Biochemist: The target is a DUF222 domain-containing protein from Chloroflexota, possibly a single domain of it: MIDADLRADLAARLEVARRALLGAMEGLTERDFATDLGEGETVVRLLANLAAAEHQAVGEAGGTSSQRGPAEKPLPPQVVHDLAGARYRILRCVDDDDADEAHVRTLVAEVERLEAAAVERIRDRPPAPPPPPSIPVIGR

The starting design is a 73-residue minibinder: SLKEEVEEARIEVEEAEYNFELVKTGSVPSSLSDKQLKEYVKILEKEYPKMVKKLKKLEKRYEKEEEGGDEEE

In silico complex, binder last:
Amino acid sequence: MIDADLRADLAARLEVARRALLGAMEGLTERDFATDLGEGETVVRLLANLAAAEHQAVGEAGGTSSQRGPAEKPLPPQVVHDLAGARYRILRCVDDDDADEAHVRTLVAEVERLEAAAVERIRDRPPAPPPPPSIPVIGR
Amino acid sequence: SLKEEVEEARIEVEEAEYNFELVKTGSVPSSLSDKQLKEYVKILEKEYPKMVKKLKKLEKRYEKEEEGGDEEE
């Protein structure tokens, strides 16, 4: 059973985590979203994988998780949509009067960890390579 | 189970309504360009009626099975 004070605390922690994530996403260009963070995982792919991981965490906490895996070809609007959906399901668990307190505490802690890790990877991303020189080749 | 399918479909509708609220309150990340934001809204507008239609079909089927299976009147 989750009392009202705990519920308010968990919701505030989730808000802080999501504001940090949204702040890290603020100002990202299309090139930034396509930036490779290693082994072909772009920023947009990282965020799609984050949404899927949050759905998995909801399921592990006894909530109703989406059965969909991460998007095959993620685009930034789709990823924003998926992140908002995952957040809704997390909040549903926090607001559930019948939820197991330990499971919900674990869910919120896992979500905080996942979102903080994503923030760090976005902030530490490699700089974009310089554009190639623009040298016209005429008659060659 | 049908009961679980109804519950999942209901949550998907609730999720979409939450997303509409985020758009209305301006809680969508400002990093989206105007074009990307329009595409986000288009996704919501296209999928929401499909989700509602799916939920209504499942609810009607669930109610029919519950009435036909359990009660005599």

Where does it sit?

Structural biologist: Its two helices and their connecting loop cover a mostly helical site. The target offers a nonpolar patch around P76, P77 and V80, then H81, A84, G85 and Y88, and a positively charged end with R89 and R92. All structures and binding effects here are computed, and would need experiments to confirm them.

Biochemist: Is binder I11→V + K50→E expected to keep, gain or lose binding?

Structural biologist: I11 rests against target T64, R89 and R92, while K50 has no lasting contact. The design is likely to gain binding, so it becomes the parent sequence on which further substitutions are made. V11 retains those partners, and E50 has none. The smaller valine may fit better, but neither substitution is tested alone.

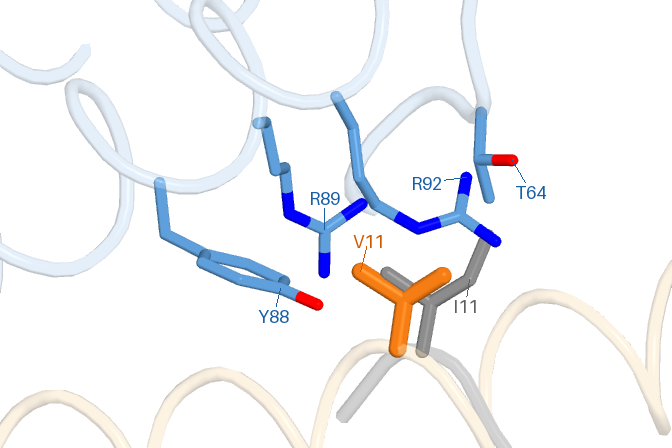
Binder I11→V beside target T64, Y88, R89 and R92, with the old side chain gray, the new one orange and target residues blue. In every panel, a dashed line is a polar contact in that particular model; the text follows the consensus of the predictions, so the two can differ.

Biochemist: I'm tempted to drop N19→Q from the panel. Would I miss a better binder?

Structural biologist: N19, on the first helix, only grazes target V80, H81, A84 and G85. Yes, keep it: predicted binding is far better, and Q19 joins the parent sequence. It lies against target H81 and A84 and hydrogen-bonds to the H81 backbone, probably because the extra methylene brings its amide within reach. Binder E47 also gains a hydrogen bond to H81.

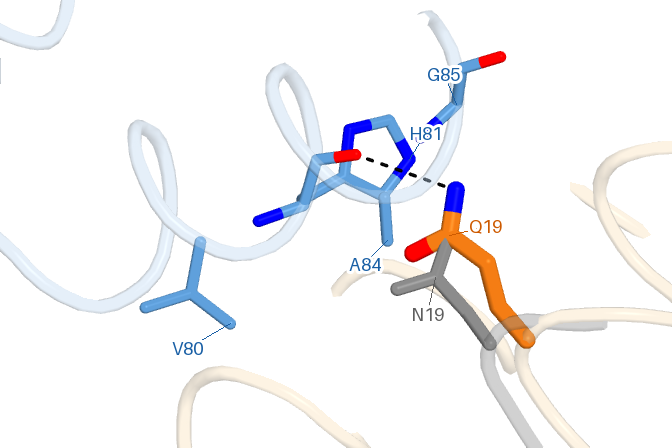
Binder N19→Q with target V80, H81, A84 and G85.

Biochemist: Would Q19→F + Y40→F bind any differently from the parent sequence?

Structural biologist: Q19 has that backbone hydrogen bond, and Y40, on the second helix, touches target V80 and H81. Essentially no differently, by prediction, so neither is adopted. F19 meets target V80 and H81, and F40 meets P77, Q78 and H81. Aromatic packing, or a new salt bridge from binder E12 to target R68, may offset the lost bond.

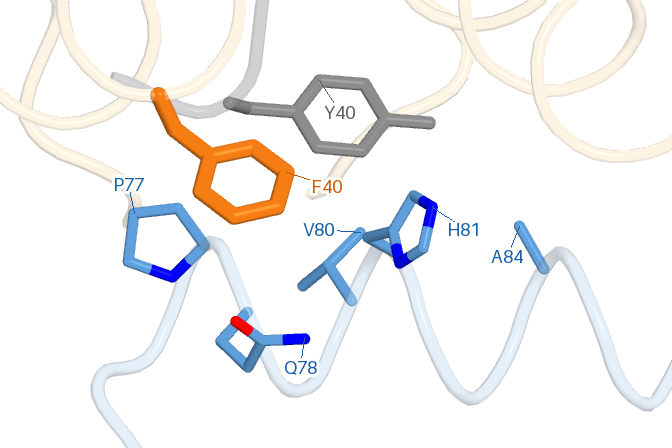
Binder Y40→F with target P77, Q78, V80, H81 and A84.

Biochemist: Should I expect Q19→W to keep, gain or lose binding?

Structural biologist: It replaces the glutamine contacting target H81 and A84. It is likely to lose a great deal. W19 touches target V80 and H81 without the hydrogen bond, and binder E39 and I43 lose target P77. The large ring may crowd the second helix.

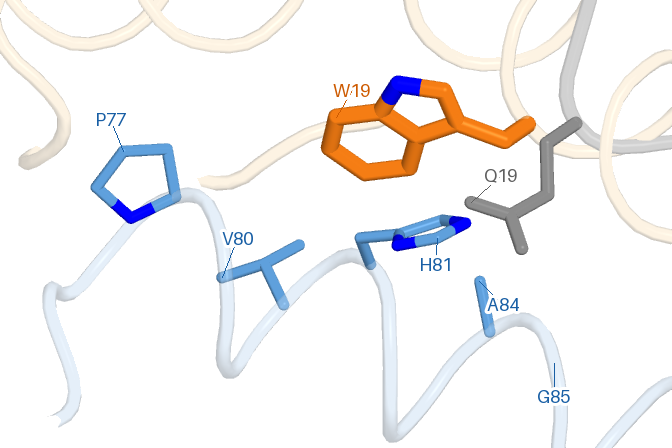
Binder Q19→W with target P77, V80, H81, A84 and G85.

Biochemist: Would skipping E14→N + L44→V mean missing a better binder?

Structural biologist: E14 hydrogen-bonds to target Y88 and forms a salt bridge with R92, while L44 skims target H81. No, drop it; predicted binding declines. N14 still touches Y88 but loses both polar interactions, and V44 remains marginal. Losing the carboxylate is a plausible cause, though the pair leaves that unproven.

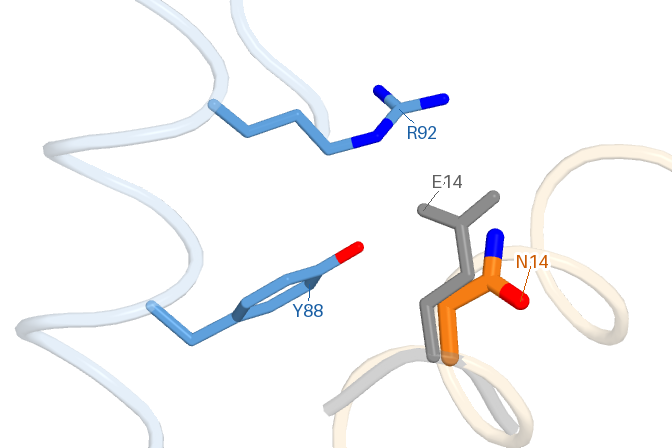
Binder E14→N with target Y88 and R92.

Biochemist: Would E15→W change how the design binds?

Structural biologist: E15, on the first helix, lies over target G85 and pairs with R89. Yes, it is predicted to bind far more weakly. No reliable placement emerges, so I can't describe new contacts. A bulky neutral ring probably suits this charged spot poorly.

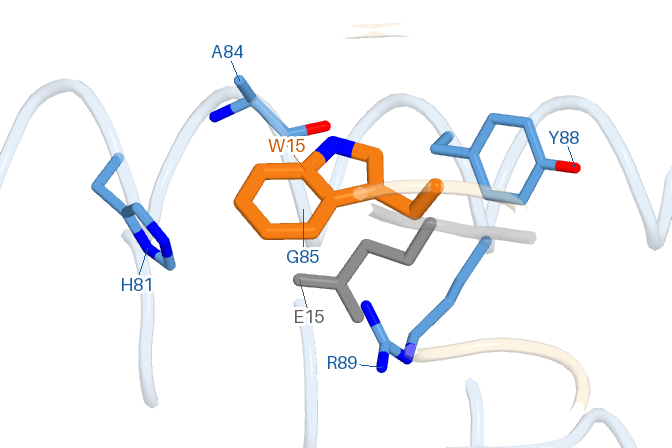
Binder E15→W with target H81, A84, G85, Y88 and R89.

Biochemist: Is V28→F likely to keep, gain or lose binding?

Structural biologist: V28, in the binder's loop, just brushes target V80. A large loss is expected. F28 finds no stable partner, and binder E47 no longer nestles against target H81, but those changes hardly explain so large an effect.

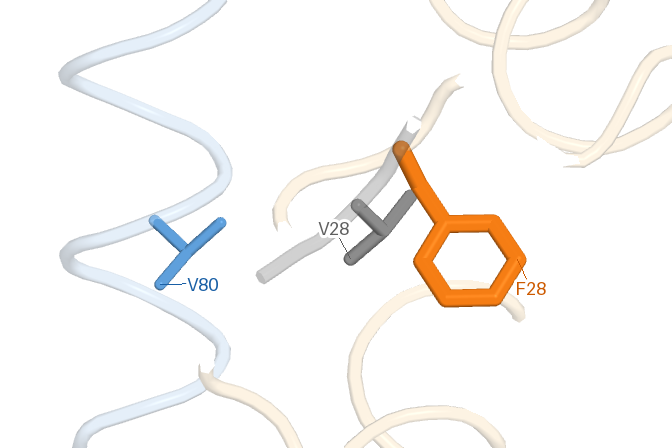
Binder V28→F with target V80.

Biochemist: If I leave out R61→E, do I overlook an improvement?

Structural biologist: R61, on the second helix, has no regular contact with the target. No, modelled binding is about the same, and the parent sequence stands. E61 makes no lasting contact either, which probably explains why reversing the charge matters little.

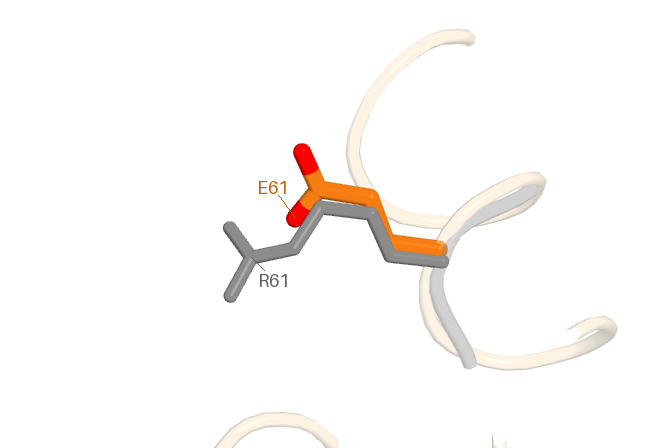
Binder R61→E, with no target residue close enough to draw.

Biochemist: Would M51→Y bind any differently?

Structural biologist: M51, also on the second helix, has no consistent target partner. Yes, more strongly in the prediction, and Y51 enters the parent sequence. It hydrogen-bonds to target R68, suggesting that a hydroxyl on a long, rigid side chain extends the interface.

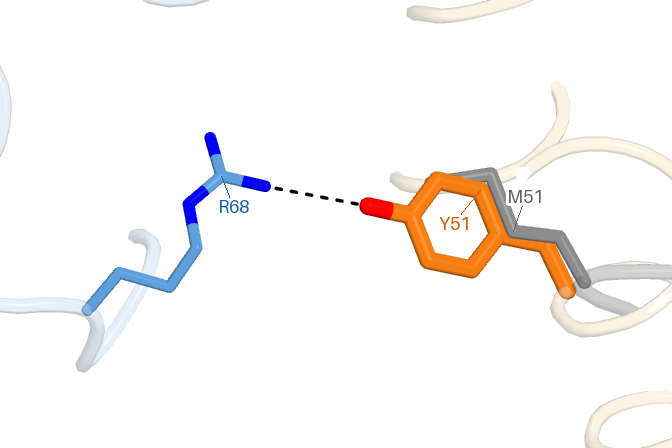
Binder M51→Y with target R68.

Biochemist: What is expected of E15→L: binding kept, gained or lost?

Structural biologist: E15 now forms salt bridges with target R68 and R89 while covering G85. Binding is likely to fall sharply, and the variant's position on the target is uncertain. Since leucine is much smaller than tryptophan, the missing charge looks like their shared problem.

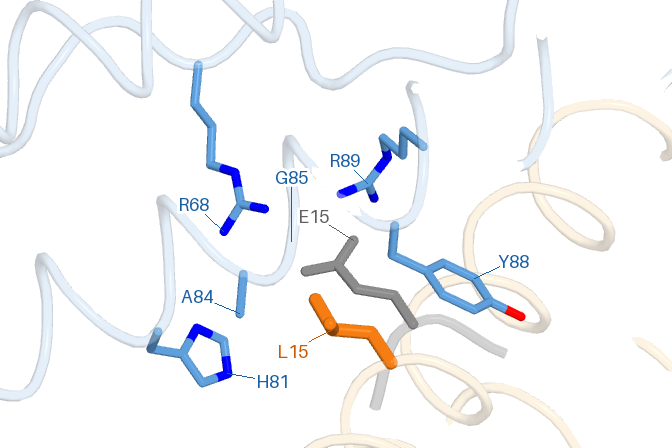
Binder E15→L with target R68, H81, A84, G85, Y88 and R89.

Biochemist: I'm tempted to drop E15→D. Would that cost me a better binder?

Structural biologist: This shortens the same glutamate between target R68 and R89. No, it is predicted to bind about equally, so E15 stays. D15 retains the R89 salt bridge without the one to R68, which suggests that charge matters more here than length.

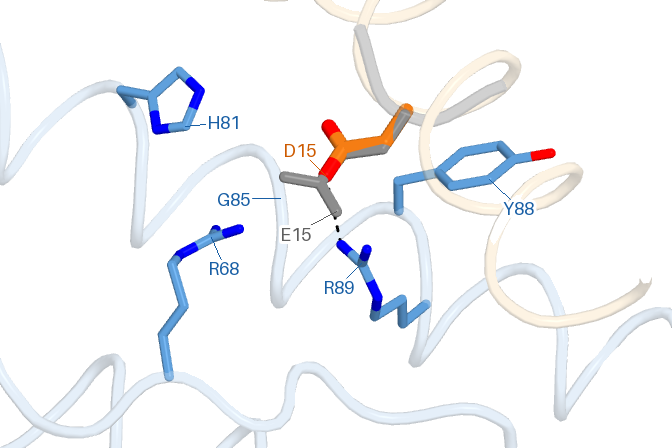
Binder E15→D with target R68, H81, G85, Y88 and R89.

Biochemist: Would E12→D + Q36→G make any difference to binding?

Structural biologist: E12 lightly touches target R89, and Q36 leans on target P77. Essentially none is predicted, and neither is carried forward. D12 gains a salt bridge with R89, while G36 scarcely reaches P77. The effects may cancel, or both may be small.

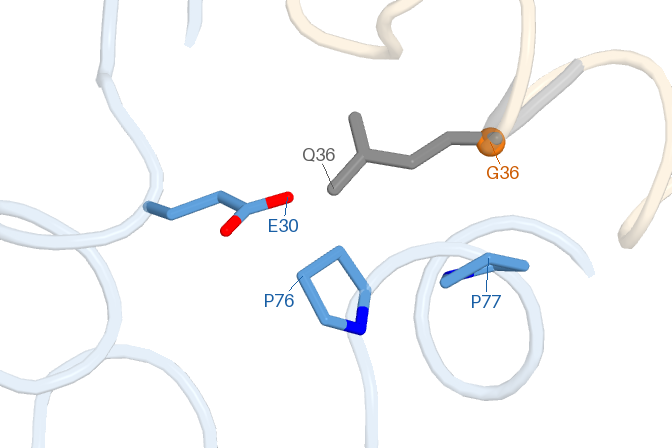
Binder Q36→G with target E30, P76 and P77.

Biochemist: Is Q19→V + S31→W expected to keep, gain or lose binding?

Structural biologist: Q19 engages target H81 and A84, while S31, in the loop, grazes target M25 through L28 and F33. It is likely to lose heavily. W31 settles against target M25, F33, P76 and V80, but V19 touches H81 without a hydrogen bond, and binder Q36, E39 and Y40 shed contacts. Those losses may outweigh the added packing, though I can't assign them to either substitution.

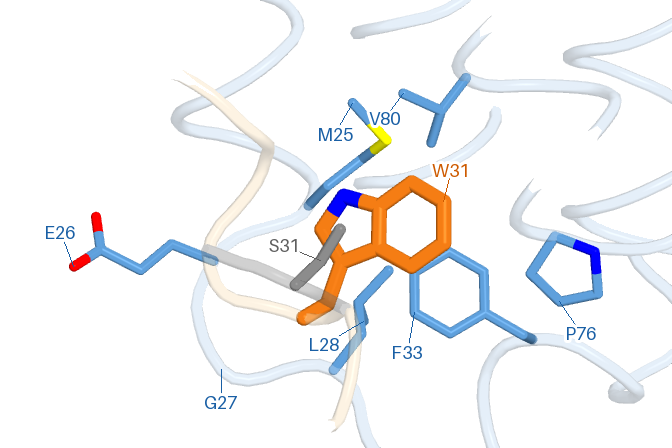
Binder S31→W with target M25, E26, G27, L28, F33, P76 and V80.

Biochemist: Would omitting V11→W + Q36→F mean missing an improvement?

Structural biologist: V11 sits among target T64, R89 and R92, and Q36 against target P77. No, drop it; predicted binding declines steeply. The design has no dependable bound arrangement. Crowding is plausible, but either ring could be responsible.

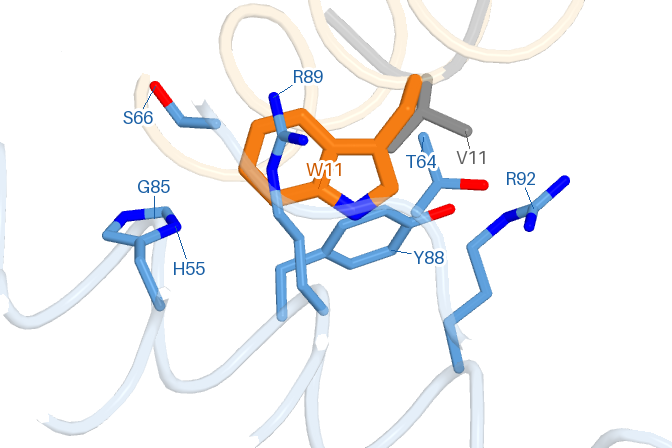
Binder V11→W, laid onto the parent sequence's pose, with target H55, T64, S66, G85, Y88, R89 and R92.

Biochemist: Would V11→Y alone bind differently from the parent sequence?

Structural biologist: Again the valine's partners are target T64, R89 and R92. Yes, far more weakly by prediction. Y11 keeps T64 and hydrogen-bonds to R92, but loses R89, and binder E7 loses its salt bridge with R92. The ring seems too large to leave the neighboring interactions intact.

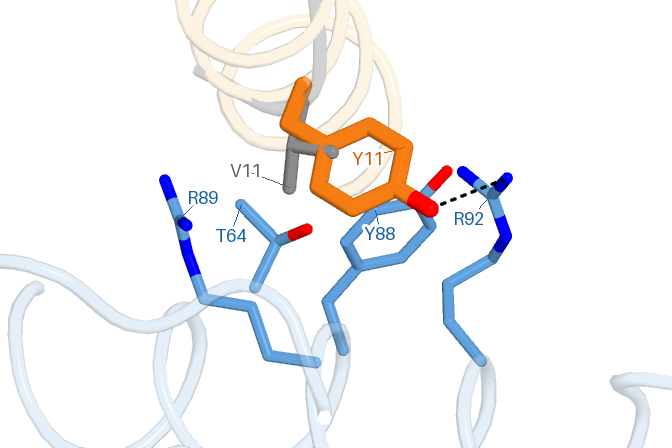
Binder V11→Y with target T64, Y88, R89 and R92.

Biochemist: Should E5→R keep, gain or lose binding?

Structural biologist: E5, early in the first helix, makes no sustained target contact. The design is likely to keep its binding, and the parent sequence is unchanged. R5 also finds no partner, so its charge presumably matters little.

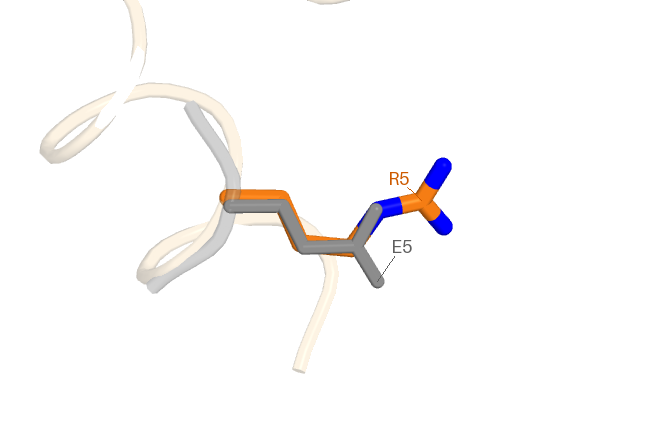
Binder E5→R, with no target residue near enough to show.

Biochemist: If I drop E65→M, am I passing over a better binder?

Structural biologist: E65, late in the second helix, has no persistent target contact. No, expected binding is about the same, so E65 stays. Methionine likewise engages nothing, probably because the position lies outside the interface.

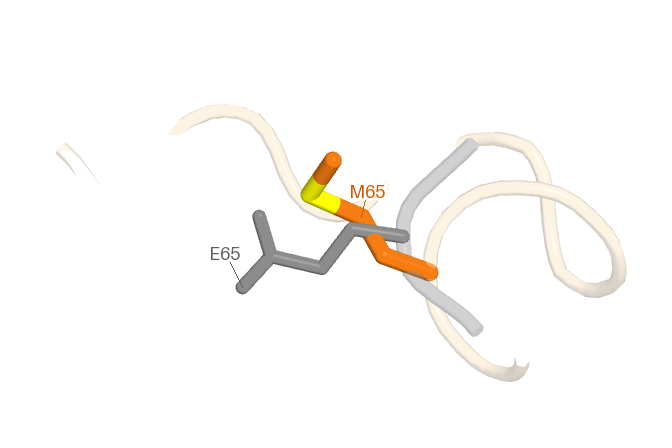
Binder E65→M, with no target residue within drawing range.

Biochemist: Which design comes out best overall?

Structural biologist: The one carrying I11→V + N19→Q + K50→E + M51→Y. It is predicted to bind far better than the start, with a confidently modelled interface. Its sequence is: SLKEEVEEARVEVEEAEYQFELVKTGSVPSSLSDKQLKEYVKILEKEYPEYVKKLKKLEKRYEKEEEGGDEEE

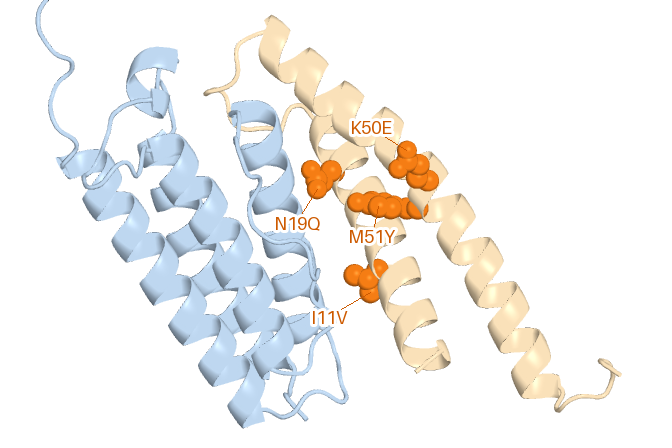
The final complex, with the target pale blue, the binder pale orange and side chains that differ from the start as orange spheres.

Biochemist: So what does this target want from a binder?

Structural biologist: The predictions favor acidic residues on the first helix facing the target's arginines: glutamate or aspartate at binder position 15 for R89, and probably E7 and E14 for R92. Between them, position 11 suits a compact branched side chain such as valine. Glutamine is favored at 19, where it reaches the target H81 backbone, although phenylalanine is tolerated alongside Y40→F. Tyrosine at 51 adds a link to target R68.

Binder Y18 covers target Y88, binder P29 and L32 meet the nonpolar patch around target V80, and binder Y40, I43, L44 and E47 surround target H81, though none of these is tested alone. Substitutions at binder positions 5, 61 and 65 make little predicted difference. The predictions argue against hydrophobic replacements at 15, large aromatic rings at 11, tryptophan at 19 and phenylalanine at 28.